Binder substitutions against a Pacificibacter TfoX N-terminal domain-containing protein

The target is a TfoX N-terminal domain-containing protein from Pacificibacter.

Target sequence: MKASDKIFTALAMSHKGVDVTQKGKSSVFDHAGNAFAKLGDNRSGFLKLGVSQHAAFVELCAAGAVVAEQQDGWTYLQLNSIDVALLADYIGAAYRSVAPKTRLSF

Starting minibinder sequence: SIREEAQRTLVELLRAFARRFEAIQRRRGRLGPEEQRRVERDFGEDFNLLIGVPSLYETGLLTPEDERMIEQMQAWIAQN

Predicted complex (target, then binder):
């Protein structure tokens, strides 16, 4: 099953503390002011994955998936080329990348 | 609202997985053993990623039938 704008929005907003800012046809999803996902026009999406998770994502994509590395650790993807389950997993990865990490105080 | 539409979309996605599950059950025994195993594994992996979505159970939109289907899919995955 391939993703869509509605599915992308639903998966991004399923996480705790996510805010959405809409600008025209675009949406930015943030956690505590840190953007982790964006919905673009024309069935496009962006995930804040960084270099290593981008590479892992590409390894898991099916042949014919449209995915590209962008500046500042963003991954561009065309939604209709990405399986929903894989997208759900990596939206979660992007969300966790901007969420506070648990650490012990020393 | 955007949040309410997102919740409805998550429920629709769950129901699409339920239809996929039912299709797999109807085809059991009609596929070769390797193809059957691959199809069942792919479904189980995909469903496990979906069920990990935090808000799925908190929508307030699940019917008793939806909950039964979730339980059936989870039980089936635990066996396989």
């Amino acid at each position: 099953m391939k993703a869509s704008d509605k599915i992308f929005t639903a998966l991004a907003m399923s996480h705790k503390g996510v805010d959405v800012t809409q600008k025209g046809k675009s949406s930015v999803f943030d956690h505590a002011g840190n953007a982790f996902a964006k919905l673009g026009d024309n069935r496009s999406g962006f995930l804040k994955l960084g270099v290593s998770q981008h590479a892992a994502f590409v390894e898991l994509c099916a042949a014919g998936a449209v995915v590209a590395e962008q500046q500042d650790g963003w991954t561009y993807l065309q939604l209709n080329s990405i399986d929903v389950a894989l997208l759900a997993d990596y939206i979660g990865a992007a969300y966790r990348s901007v969420a506070p990490k648990t650490r012990l105080s020393f | 609202s955007i949040r309410e539409e997102a919740q409805r979309t998550l429920v629709e996605l769950l129901r699409a997985f339920a239809r996929r599950f039912e299709a797999i059950q109807r085809r059991r025994g009609r596929l070769g053993p390797e193809e059957q195993r691959r199809v069942e594994r792919d479904f189980g992996e995909d469903f496990n990623l979906l069920i990990g979505v935090p808000s799925l159970y908190e929508t307030g939109l699940l019917t008793p039938e939806d909950e039964r289907m979730i339980e059936q899919m989870q039980a089936w995955i635990a066996q396989n």

Every structure here, and every judgment that a change strengthens, weakens or preserves binding, is computed rather than measured.

Checked in silico, L10Q looks like a large downgrade from the starting design, which remains the incumbent, the best design so far. Leu10, in the binder's first helix, rests against target Ala10, whereas the glutamine variant has no reliable bound pose. A polar amide probably makes a poor partner for alanine's methyl group.

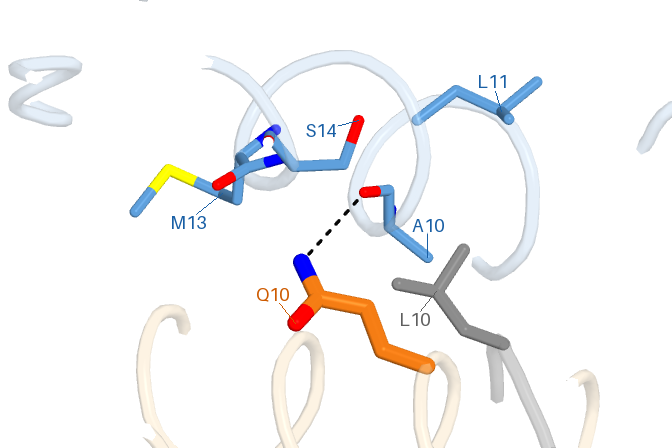
L10Q near target Ala10, Leu11, Met13 and Ser14, with the old side chain gray, the new one orange and target residues blue. In every panel, a dashed line is a polar contact in that particular model; a bond that most other predictions lack is treated as absent in the text.

The takeaway for V53S is that predicted binding deteriorates sharply. Val53, in the binder's third helix, only grazes target Leu11 and Ser14, yet with serine the binder cannot be placed with confidence. Such light contacts hardly explain the loss, though valine may also support the binder's own fold.

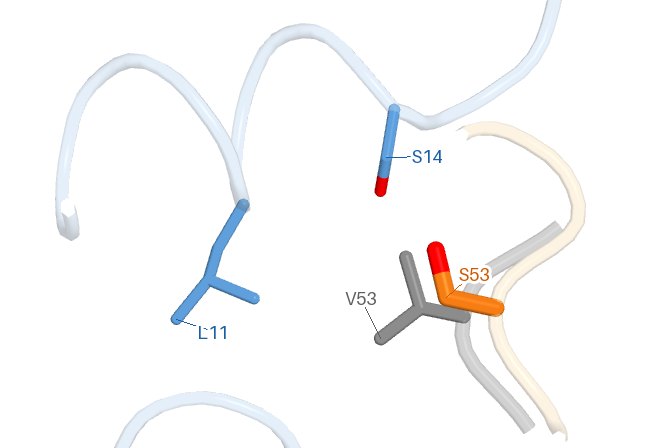
V53S, laid onto the earlier design's pose, with target Leu11 and Ser14.

For E45R, the computed binding verdict is favorable, and this variant becomes the incumbent. Neither glutamate nor arginine at this position in the binder's second helix keeps a steady contact with the target. The charge reversal might act at a distance or within the binder, but the contacts offer no explanation.

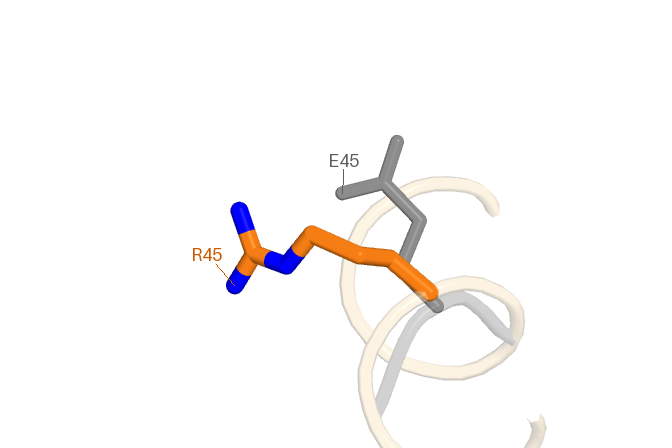
E45R, with no target residue close enough to be drawn.

The binder is next altered by I2Y, and its modelled grip on the target loosens. Ile2, at the start of the first helix, lies against target Met13, Val20 and Gln22. Tyrosine keeps Met13 and Val20, reaches target Thr9 and hydrogen-bonds to Gln22. These additions do not account for a loss; perhaps the ring fits less comfortably than isoleucine.

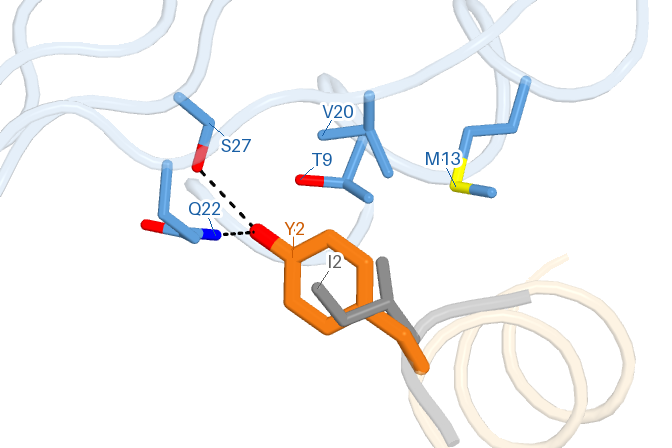
I2Y among target Thr9, Met13, Val20 and Gln22.

The L13R variant is predicted to associate far less readily than the incumbent. Leu13, in the binder's first helix, meets target Met1 and Val84, and arginine leaves the binding pose uncertain. These hydrophobic neighbors presumably offer little to compensate a long, charged side chain for giving up water.

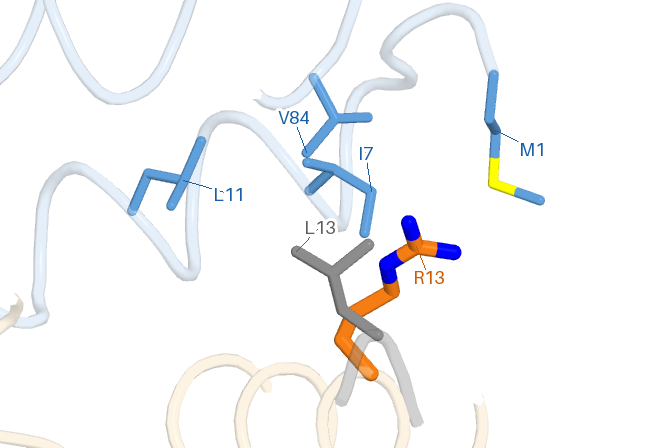
L13R beside target Met1, Ile7, Leu11 and Val84.

In silico, L13F looks like a major downgrade. Phenylalanine is hydrophobic, like the leucine that touches target Met1 and Val84, but it yields no dependable pose either. Hydrophobicity alone appears insufficient here, and the site probably selects for shape as well.

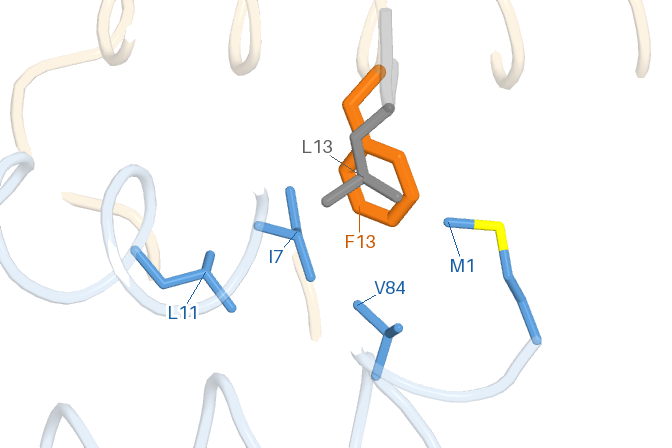
L13F with target Met1, Ile7, Leu11 and Val84.

With L10W, the takeaway is that computed binding falls steeply. Tryptophan only brushes target Ala10, where leucine sits firmly, and binder Ser55 stops packing against target Ser14. A larger residue making less contact suggests that the indole cannot settle between the helices. Taken with the glutamine result, this points to a need for a moderately sized nonpolar side chain.

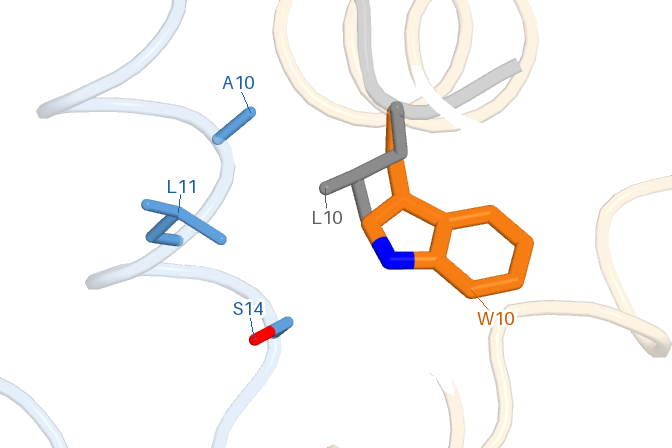
L10W near target Ala10, Leu11 and Ser14.

The predicted verdict on R3S is strongly unfavorable. Arg3, in the binder's first helix, lies along target Met13 and hydrogen-bonds to the backbone of target Val18. With serine, no trustworthy pose emerges. The substitution removes both length and positive charge, and either could be behind the loss.

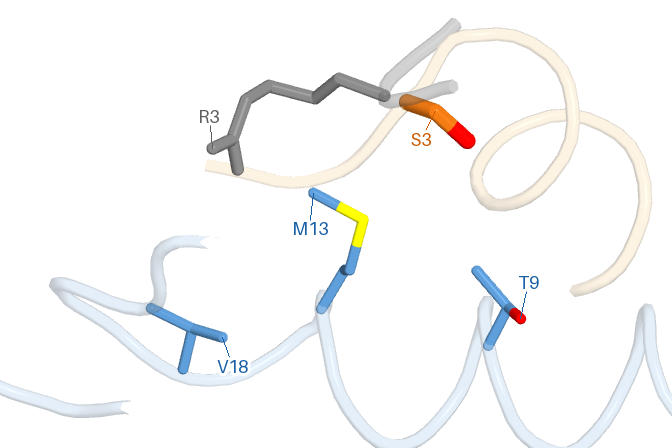
R3S, laid onto the earlier design's pose, with target Thr9, Met13 and Val18.

When the binder is altered by L49F, its hold on the target is expected to weaken. Leu49, in the second helix, contacts target Ala85 and Asp89. Phenylalanine touches target Ala88 instead, while binder Leu13 loses target Val84. The bulky ring may be nudging the binder out of position.

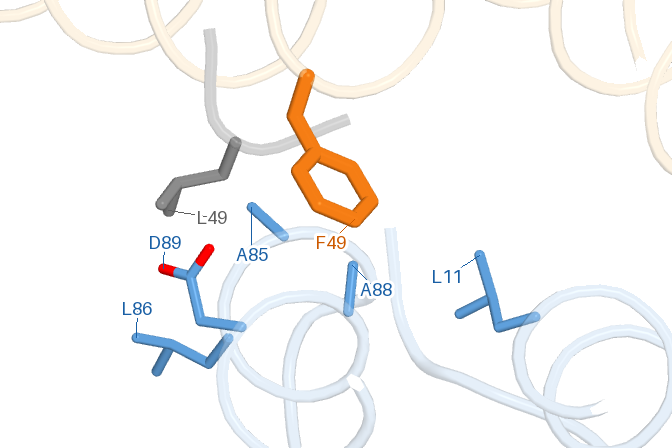
L49F beside target Ala85, Ala88 and Asp89.

The I2H variant associates less readily than the incumbent in the model. Histidine retains target Met13 and Val20 but loses Gln22, and a new contact between binder Ala16 and target Met1 does not make up the difference. Both rings tried at binder position 2 fare worse than isoleucine, suggesting a preference for its branched aliphatic shape.

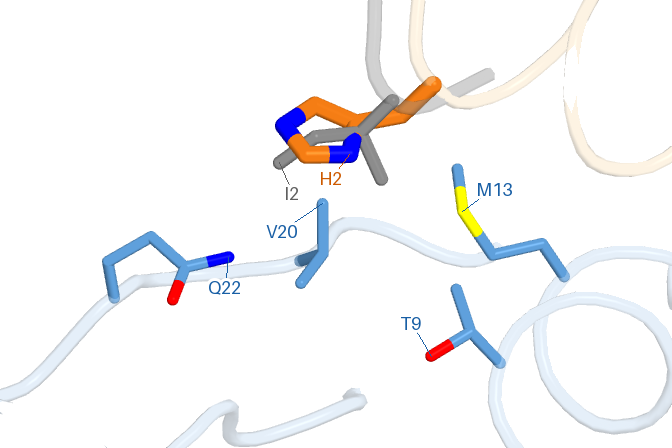
I2H with target Thr9, Met13, Val20 and Gln22.

Checked computationally, L50V looks like a large upgrade, and it joins E45R in the incumbent. Leu50, in the binder's second helix, has no lasting target contact, whereas valine nestles against target Val84 and Ala85. Binder Leu13 meanwhile trades target Val84 for Ile7. The shorter side chain plausibly lets the helices seat more snugly on this hydrophobic patch.

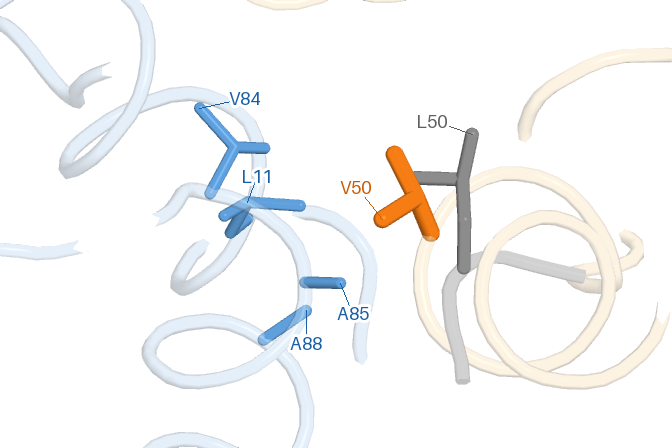
L50V among target Leu11, Val84, Ala85 and Ala88.

The takeaway for L13V is that modelled binding deteriorates greatly. Valine still touches target Met1 and Ile7, and the binder gains contacts from Ile2 to target Thr9 and Met13 and from Ala16 to target Met1. However, binder Val50 loses target Val84, so the shortening may tilt the binder away from that patch. Leucine outperforms the charged, aromatic and smaller alternatives alike.

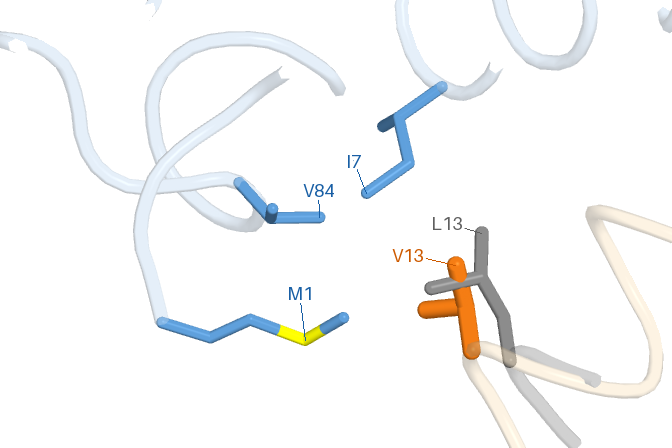
L13V beside target Met1, Ile7 and Val84.

For L49S, the predicted binding verdict is favorable, making E45R+L50V+L49S the incumbent. Before the substitution, binder Leu49 leans only on target Asp89. Serine hydrogen-bonds to that aspartate and fits against target Ala85. A small hydroxyl-bearing residue likely suits a carboxylate neighbor better than leucine or phenylalanine does. The gain comes even though binder Asp46 now sits near the like charge of target Asp83.

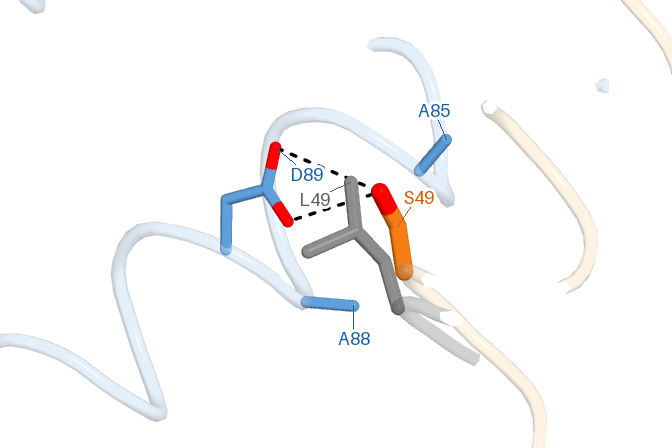
L49S with target Ala85, Ala88 and Asp89.

Altering the binder by A6I loosens its computed grip severely. Ala6, in the first helix, tucks against target Ala10 and Met13, while the isoleucine variant finds no convincing pose. The helices probably approach too closely here to admit a bulky, branched side chain.

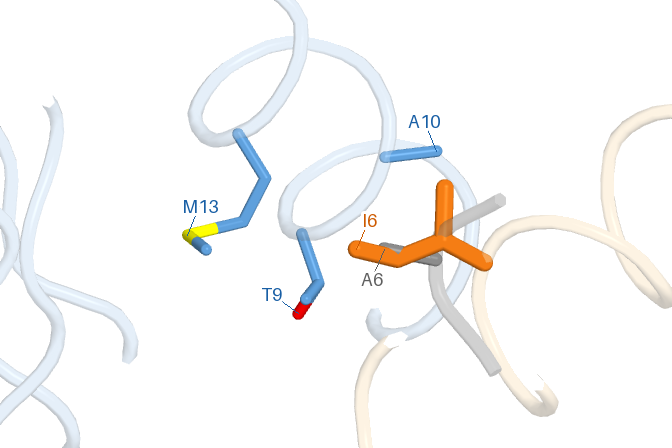
A6I near target Thr9, Ala10 and Met13.

The D46T variant is expected to associate much less readily than the incumbent. At this second-helix position, threonine preserves the contact with target Ala85 and removes the apparent repulsion from target Asp83, so the contacts leave the result unexplained. Relieving a like-charge pair does not guarantee a better prediction.

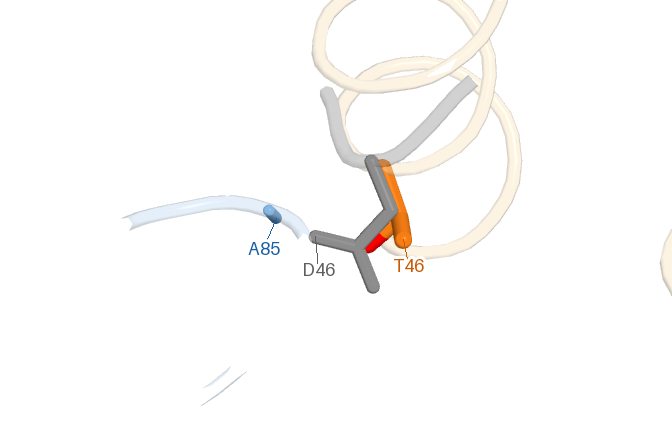
D46T beside target Ala85.

In silico, R3K looks like a wash, and the incumbent keeps Arg3. Lysine only skims target Met13 and lacks the hydrogen bond to the target's Val18 backbone, so that bond seems dispensable. Set against serine, the result suggests that a long, positively charged side chain is what matters.

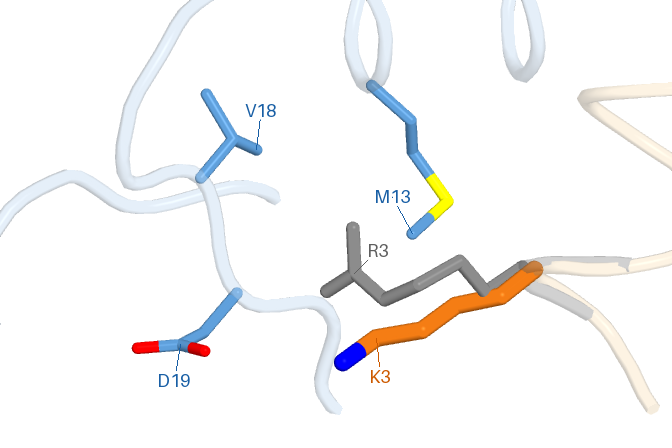
R3K with target Met13, Val18 and Asp19.

The takeaway for E58H is that predicted binding holds steady, and the substitution is not carried forward. Neither residue at this position in the binder's third helix engages the target consistently, which fits the lack of effect.

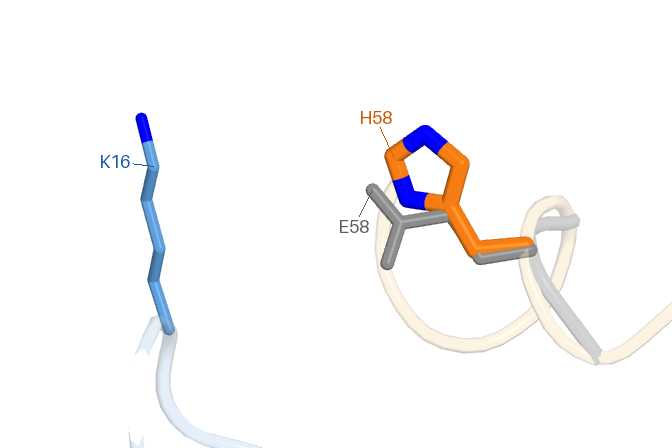
E58H with target Lys16.

The best variant overall is E45R+L49S+L50V, which ranks far above the starting design in predicted binding and has a confidently modelled interface.

Final sequence: SIREEAQRTLVELLRAFARRFEAIQRRRGRLGPEEQRRVERDFGRDFNSVIGVPSLYETGLLTPEDERMIEQMQAWIAQN

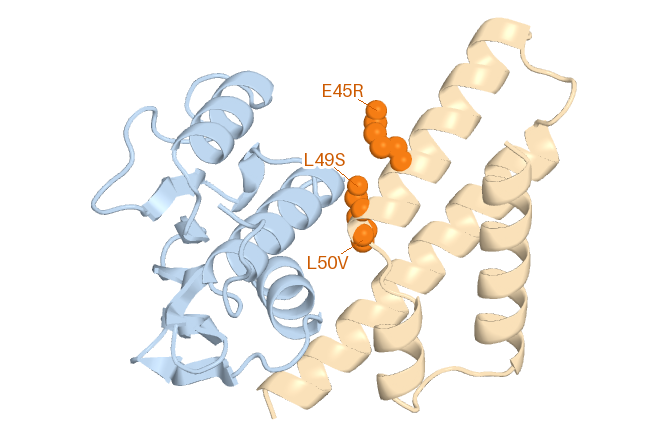
The whole final complex, with the target pale blue, the binder pale orange and the E45R+L49S+L50V side chains as orange spheres.

The predictions favor a binder whose first helix fits closely along the target's Ile7, Ala10 and Met13. On the binder, that means aliphatic Ile2, a long cationic arginine or lysine at position 3, small Ala6, and leucine at positions 10 and 13. Binder Thr9 also contacts this surface, Glu12 forms a salt bridge with target Lys6, and Ser55 hydrogen-bonds to the backbone of target Ser14, although no variant tests these residues.

On the binder's second helix, the predictions favor compact side chains: nonpolar Val50 against target Val84 and Ala85, and polar Ser49 beside target Asp89. They also favor keeping binder Arg45, Asp46 and Val53, for reasons the contacts do not reveal. They count against rings at binder positions 2, 10, 13 and 49, added bulk at 6, shortening at 3 or 13, and polar or charged replacements at 10, 13 and 53. Additional contacts alone are a poor guide to predicted binding on this target.